Minibinder variants against the ATP-grasp domain-containing protein (Terrabacteria group)

The surface covered here is strongly basic, with lysines and arginines spread around a few apolar patches. It belongs to an ATP-grasp domain-containing protein from the Terrabacteria group, and the binder is a 77-residue helical minibinder. The poses and the binding effects on this page all came out of computation; nothing was measured.

Target sequence: MSYKNTFILISEDSPVESAVIPMSRKEKATIASIEYELIYNNPYKYTQDDVQFQTYVIKNEIESDQLDELREQFFSKPKACFRASPLVKKYGWGIHYNEEGKVSIYEMNSRPYHQFLHSDETTILKGMRSKRK

Starting binder sequence: HNSSSHDRIIRIKKRKIKRIIKKLAKAKNPEEREELLDELEDLIEEAIYEMTEDEAEELGLEEYFREVIEAAKKLNQ

The target offered three neighbouring areas: helical residues around Ile31 and Lys59, a strip from Pro78 through Arg83 to Lys90, and the tail from Met128 to Arg132. In the starting design, the binder's second helix lay on the first area, with Asp42 held by the target's Lys59 and Tyr49 by its Glu35. The following loop and third helix met the strip, where the binder's Glu53 paired with the target's Arg83. The fourth helix reached the tail through Glu62 and Glu63. Each variant below carried one swap and was compared with the parent, meaning the best design so far.

1. The effect of Ala56→Glu on binding, judged against the parent, was predicted to be a large reduction. Ala56, in the binder's third helix, had rested against the target's Met128. With Glu there, the model gave no reliable pose, so the new contacts can't be read. A likely reason is that a bigger, charged side chain suited the spot beside Met128 poorly. The starting design remained the parent.

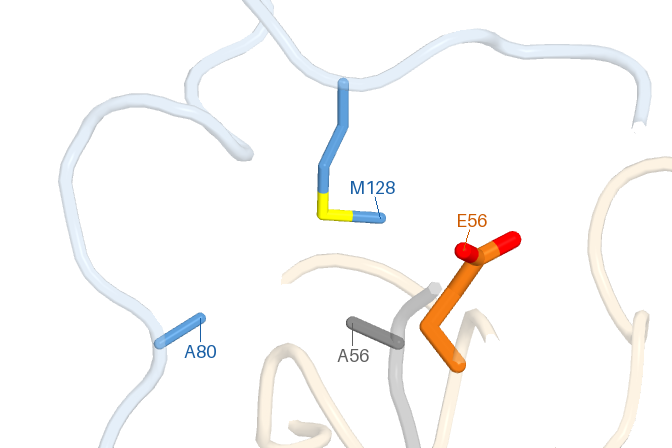
Close-up of Ala56→Glu, with the old side chain in gray, the new one in orange and the target's Ala80 and Met128 in blue. Dashes in these pictures mark polar contacts in a single prediction; the text follows the consensus of the predictions, so the two can differ.

2. Annotation // Glu46→Trp // probably a worse binder, by prediction. Glu46, in the second helix, had lain against the target's Lys59. Trp46 instead touched the target's Ile31, Thr55, Tyr56 and Phe74, and the binder shifted in its pose. Binder residues Glu45 and Tyr49 both lost their contacts with Ile31. The new aromatic contacts probably didn't make up for the lost negative charge near Lys59. The parent stayed as it was.

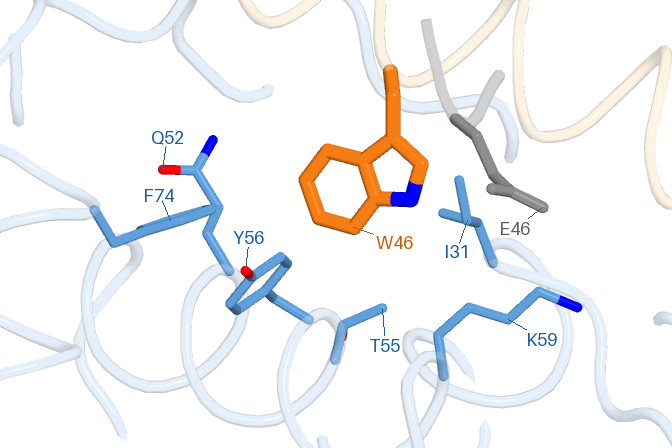
Close-up of Glu46→Trp, with the target's Ile31, Gln52, Thr55, Tyr56, Lys59 and Phe74.

3. Here is the call for Thr52→Ile: predicted binding was down, and by a wide margin. Thr52 sits in the loop between the binder's second and third helices, where it had touched the target's Pro78. No trustworthy pose came back for Ile52, so its contacts are unknown. The bulkier, wholly apolar side chain may have been a poor fit for this loop. The swap was dropped.

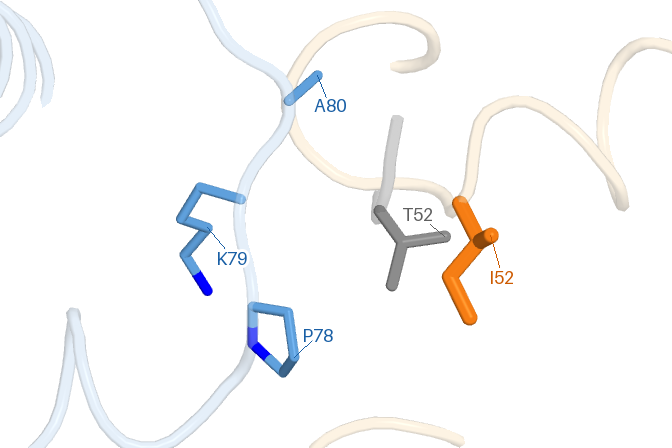
Close-up of Thr52→Ile, the variant laid onto the earlier design's pose, with the target's Pro78, Lys79 and Ala80.

4. The effect of Glu53→Asp on binding, judged against the parent, was predicted to be an improvement. Glu53, in the third helix, had paired with the target's Arg83, bonded to the backbone of Cys81, and touched Ala80 and Met128. Asp53 gave up the salt bridge but kept the other contacts and added packing on Cys81. Elsewhere, the backbones of the binder's Tyr49 and Glu58 gained hydrogen bonds to the target's Lys79 and Arg132. The shorter acid perhaps sat more snugly here. Asp53 was carried forward into the new parent.

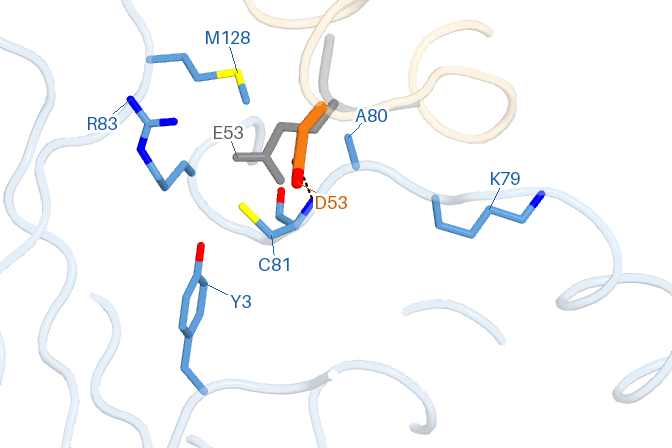
Close-up of Glu53→Asp, with the target's Tyr3, Lys79, Ala80, Cys81, Arg83 and Met128.

5. Annotation // Leu61→Asn // probably a worse binder, by prediction. In the parent, Leu61 of the fourth helix touched the target's Ser130 and shared a backbone hydrogen bond with it. Asn61 held no lasting contact with the target. The backbone bonds from the binder's Tyr49 and Glu58 went too, while its Glu35 and Glu46 gained salt bridges to the target's Lys26 and Lys59. The loss of an apolar side chain may have weakened this end of the interface. The Asp53 design remained the parent.

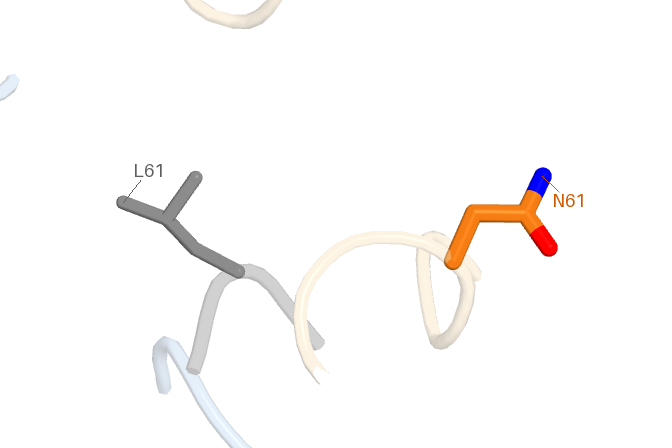
Close-up of Leu61→Asn, the old binder laid onto the new pose, with no target residue close enough to be drawn.

6. Here is the call for Ile48→Trp: predicted binding was down sharply. Ile48, in the second helix, had only slight contact with the target's Ala80, Ala84 and Lys89. Trp48 made more, lying against Ser85, Pro86 and Lys89. In exchange, the binder's Asp42 lost its contact with the target's Thr30 and its hydrogen bond to the backbone of Ile31. The much larger side chain probably disturbed the neighbouring contacts. Ile48 was kept.

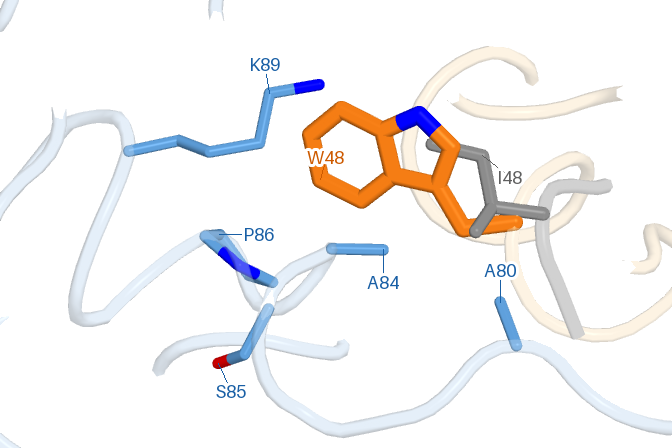
Close-up of Ile48→Trp, with the target's Ala80, Ala84, Ser85, Pro86 and Lys89.

7. The effect of Glu35→Arg on binding, judged against the parent, was predicted to be neutral. The binder's Glu35, in the second helix, had lain against the target's Arg25. Arg35 had no stable contact, which is unsurprising for a positive side chain facing another. That the loss cost almost nothing suggests that the original contact contributed little. The swap wasn't carried forward.

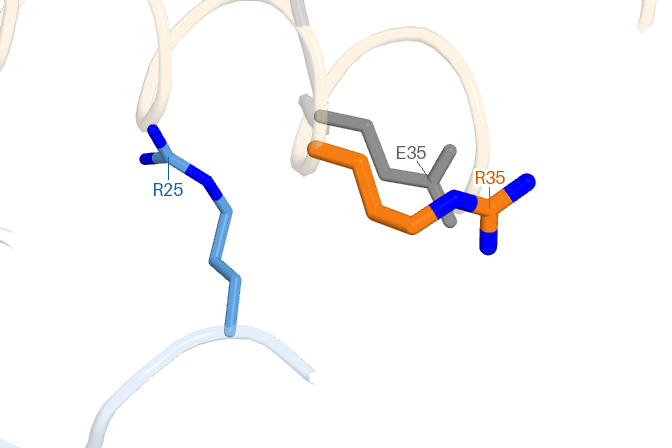
Close-up of Glu35→Arg, with the target's Arg25.

8. Annotation // Glu41→Met // probably a worse binder, by prediction. Glu41, in the second helix, had only grazed the target's Lys90, and Met41 did the same. The swap removed a negative charge from a basic neighbourhood, which may account for part of the drop. Further away, the binder's Glu50 lost its salt bridge to the target's Lys79, and its Arg66 came close to Lys131, a like charge. The parent kept Glu41.

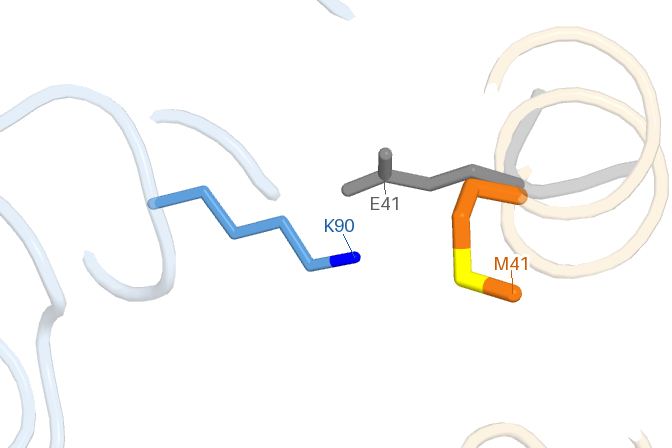
Close-up of Glu41→Met, with the target's Lys90.

9. Here is the call for Glu63→Asp: predicted binding was flat. Glu63, in the fourth helix, lay against the target's Arg132 and bonded to its backbone. Asp63 kept both contacts and added a salt bridge to the same arginine. Both side chains are acids, so similar behaviour beside an arginine is reasonable. With no clear gain, Glu63 stayed in the parent.

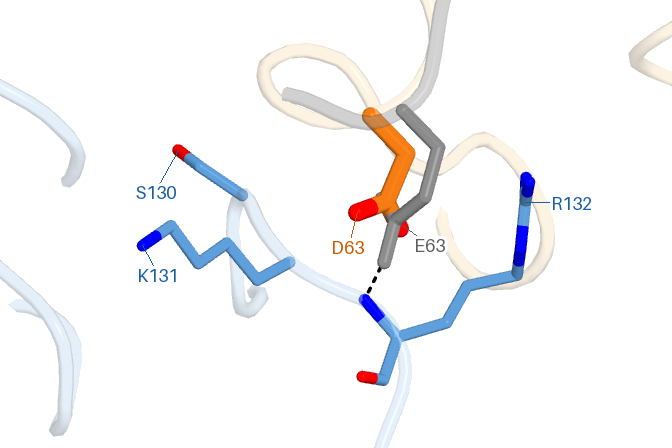
Close-up of Glu63→Asp in the Asp53 design, with the target's Ser130, Lys131 and Arg132.

10. The effect of Asp42→Met on binding, judged against the parent, was predicted to be a large reduction. Asp42, in the second helix, had done three things: it touched the target's Thr30, bonded to the backbone of Ile31 and formed a salt bridge with Lys59. The model couldn't place Met42 reliably. Methionine has no charge to offer Lys59, which probably explains much of the fall. Asp42 was retained.

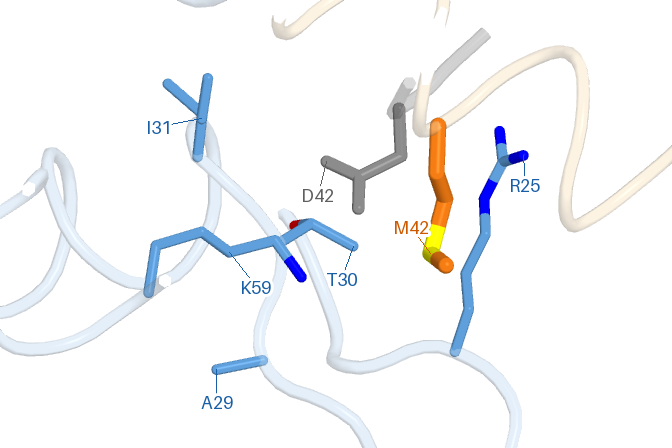
Close-up of Asp42→Met, with the target's Arg25, Ala29, Thr30, Ile31 and Lys59.

11. Annotation // Thr52→Phe // probably a much worse binder, by prediction. This was the interhelix loop position again, where Thr52 lightly touched the target's Pro78 and Ala80. Phe52 gained little beyond a slight touch on Lys79, and the pose moved. The binder's Asp42 lost its contacts with the target's Thr30 and Ile31. As with isoleucine, a larger, more apolar side chain seemed ill suited to this loop. Thr52 stayed.

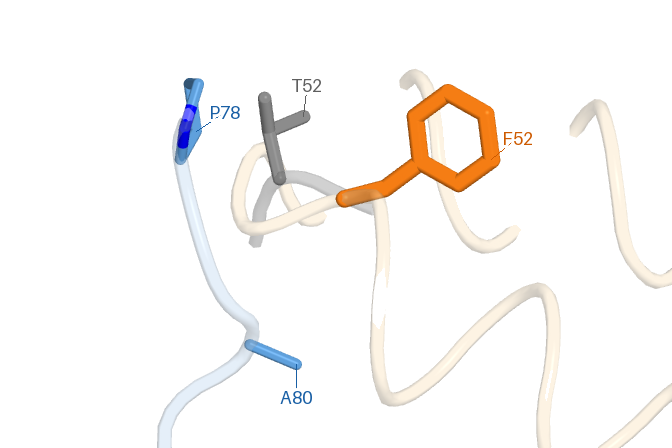
Close-up of Thr52→Phe, with the target's Pro78 and Ala80.

12. Here is the call for His6→Phe: predicted binding was down. Residue 6 lies in the binder's first helix, and neither His6 nor Phe6 had a stable contact with the target. The interface therefore gives no explanation for the drop. The parent was unchanged.

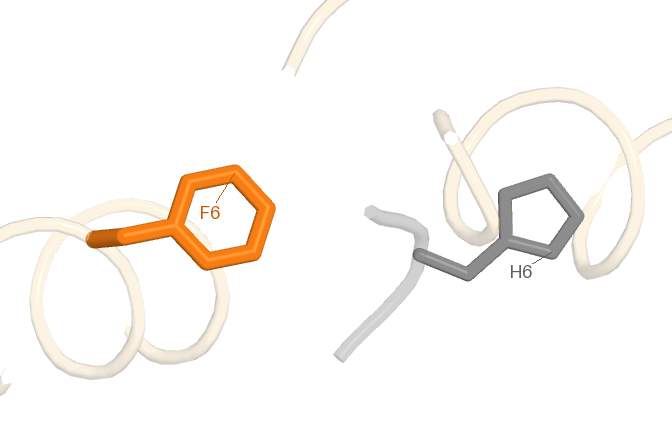
Close-up of His6→Phe, the old binder laid onto the new pose, with no target residue close enough to be drawn.

13. The effect of Glu57→Asp on binding, judged against the parent, was predicted to be a reduction. Glu57, in the third helix, formed a salt bridge with the target's Arg83 and rested on Met128, and Asp57 did both as well. The visible differences were elsewhere: the binder's Glu45 lost contact with the target's Ile31, and its Glu46 with Lys59. Those losses may matter, but the contacts at residue 57 itself don't explain the result. Glu57 was kept.

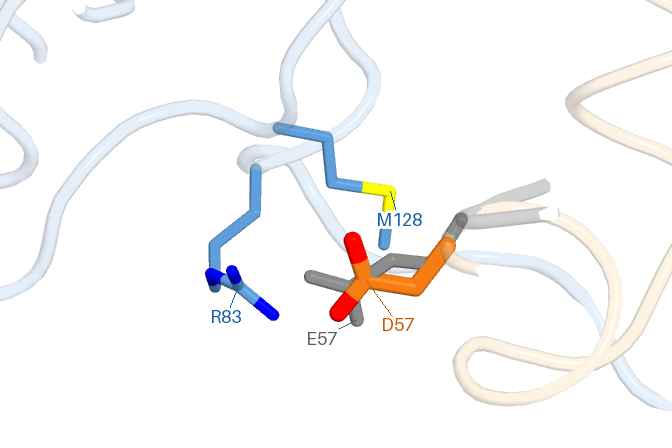
Close-up of Glu57→Asp, with the target's Arg83 and Met128.

14. Annotation // Tyr49→Leu // probably a worse binder, by prediction. Tyr49, in the second helix, had touched the target's Ile31, Glu35, Gln52, Thr55 and Phe74, with a hydrogen bond to Glu35. Leu49 kept none of these, touching Ala84 and sharing a backbone hydrogen bond with Ala80 instead. Leucine has neither the aromatic ring nor the hydroxyl, so it probably couldn't replace that network. Tyr49 stayed in the parent.

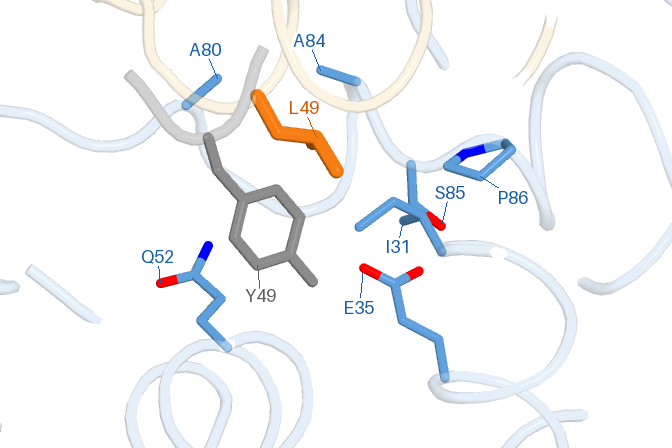
Close-up of Tyr49→Leu, with the target's Ile31, Glu35, Gln52, Ala80, Ala84, Ser85 and Pro86.

15. Here is the call for Glu46→Gln: predicted binding was down. In the parent, Glu46 lay against the target's Ile31 and Lys59, and Gln46 touched the same two residues. What changed at this position was the charge, and a neutral side chain probably suits Lys59 less well. Near the tail, the backbones of the binder's Leu61 and Glu62 also lost hydrogen bonds with Ser130. Glu46 was kept.

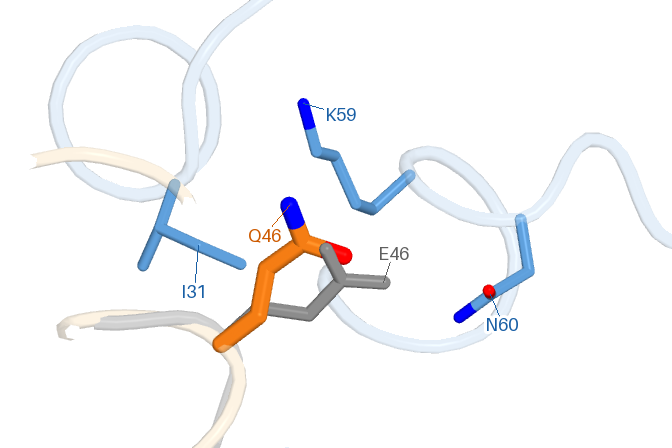
Close-up of Glu46→Gln, with the target's Ile31, Lys59 and Asn60.

16. The effect of Glu46→Asn on binding, judged against the parent, was predicted to be a reduction. Asn46 is shorter as well as neutral, and it only brushed the target's Ile31 and Lys59. The binder's Glu45 and Glu50 lost salt bridges to the target's Lys89 and Lys79, though its Glu34 gained one to Arg25. The missing negative charge is again a plausible cause, as with tryptophan and glutamine here. The parent didn't change.

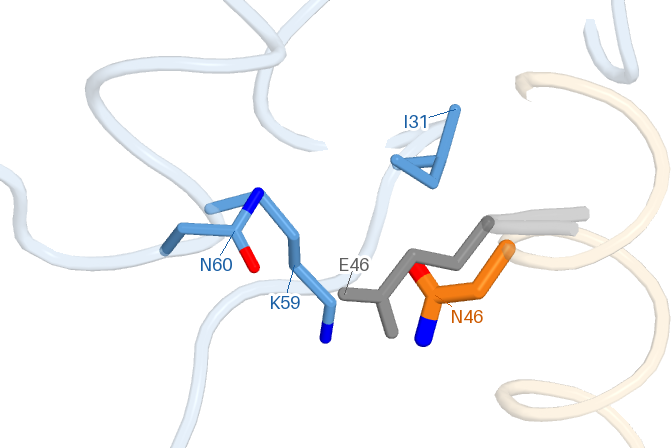
Close-up of Glu46→Asn, with the target's Ile31, Lys59 and Asn60.

17. Annotation // Glu45→Tyr // probably a better binder, by prediction. Glu45, in the second helix, had touched the target's Ile31 and Pro86 and paired with Lys89. Tyr45 gave up that salt bridge and lay against Pro86 and Lys89, while the pose shifted. The binder's Glu34 gained a salt bridge to the target's Arg25, and its Asp38 a contact with Thr30, though Glu46 lost its contacts with Ile31 and Lys59. An aromatic ring probably suits the proline here. Tyr45 joined Asp53 in the new parent.

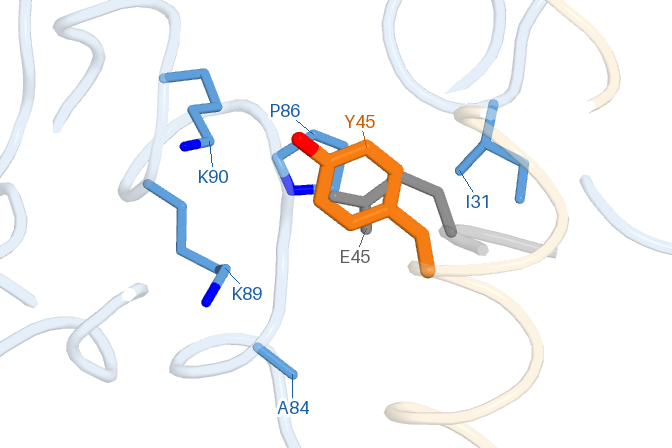
Close-up of Glu45→Tyr, with the target's Ile31, Ala84, Pro86, Lys89 and Lys90.

18. Here is the call for Glu63→Asp, now alongside Tyr45: predicted binding was down by a wide margin. In this parent, Glu63 touched the target's Lys131, bonded to the backbone of Arg132 and paired with that arginine's charge. Asp63 barely reached Arg132, and the binder's Glu62 lost its salt bridge to Lys90. The shorter acid probably fell short in this pose, though it had made no real difference in the earlier one. Glu63 stayed.

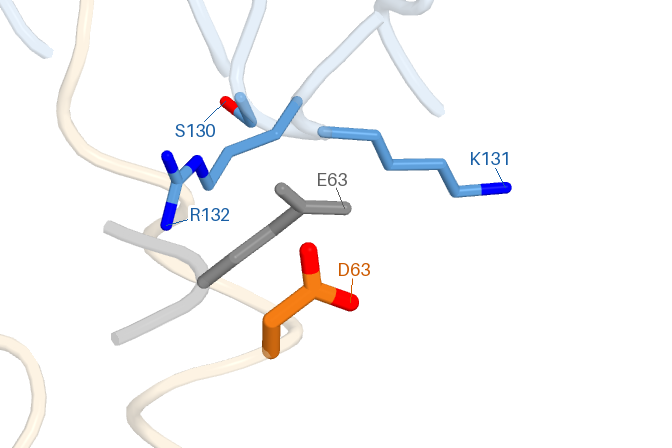
Close-up of Glu63→Asp in the design carrying Tyr45, with the target's Ser130, Lys131 and Arg132.

The overall best was therefore the design with two swaps, Glu53→Asp and Glu45→Tyr, which was predicted to bind far better than the starting design.

Final binder sequence: HNSSSHDRIIRIKKRKIKRIIKKLAKAKNPEEREELLDELEDLIYEAIYEMTDDEAEELGLEEYFREVIEAAKKLNQ

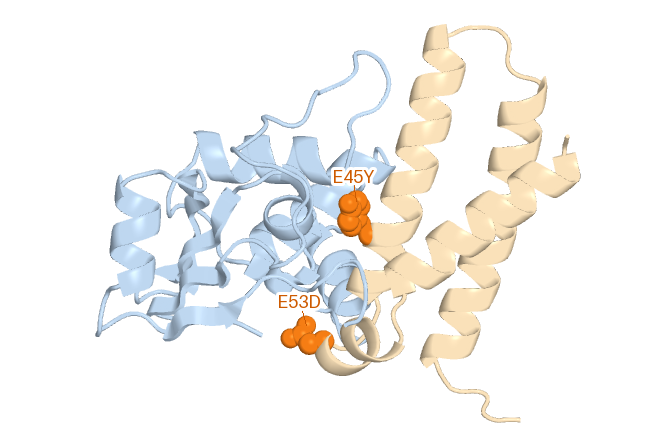
The whole final complex, with the target in pale blue, the binder in pale orange and the side chains that differ from the start as orange spheres.

What this target wants from a binder, as far as the predictions go, is acids placed against its basic residues and a few well-chosen contacts in between. On the second helix, they favor Asp42 for the target's Ile31 backbone and Lys59, and Tyr49 over leucine. Tyr45 was favored over glutamate beside Pro86 and Lys89, so an acid isn't always the best partner for a lysine. At 46, glutamate outranked tryptophan, glutamine and asparagine, but all three were tried before Tyr45 arrived, and Glu46 makes no direct contact in the final model.

In the loop, the predictions favor keeping Thr52 and avoiding larger apolar side chains near Pro78. On the third helix, they favor a small residue at 56 by Met128, aspartate at 53 by Cys81, and glutamate at 57 by Arg83. The length of an acid thus has to be judged position by position. On the fourth helix, Leu61 was favored over asparagine, and Glu63 became important for Lys131 and Arg132 only once Tyr45 was present. That is a good reason to retest old swaps whenever the parent changes. Large additions such as Trp48 are best avoided even where they gain contacts of their own, and the drop at His6 is a reminder that contacts don't explain everything.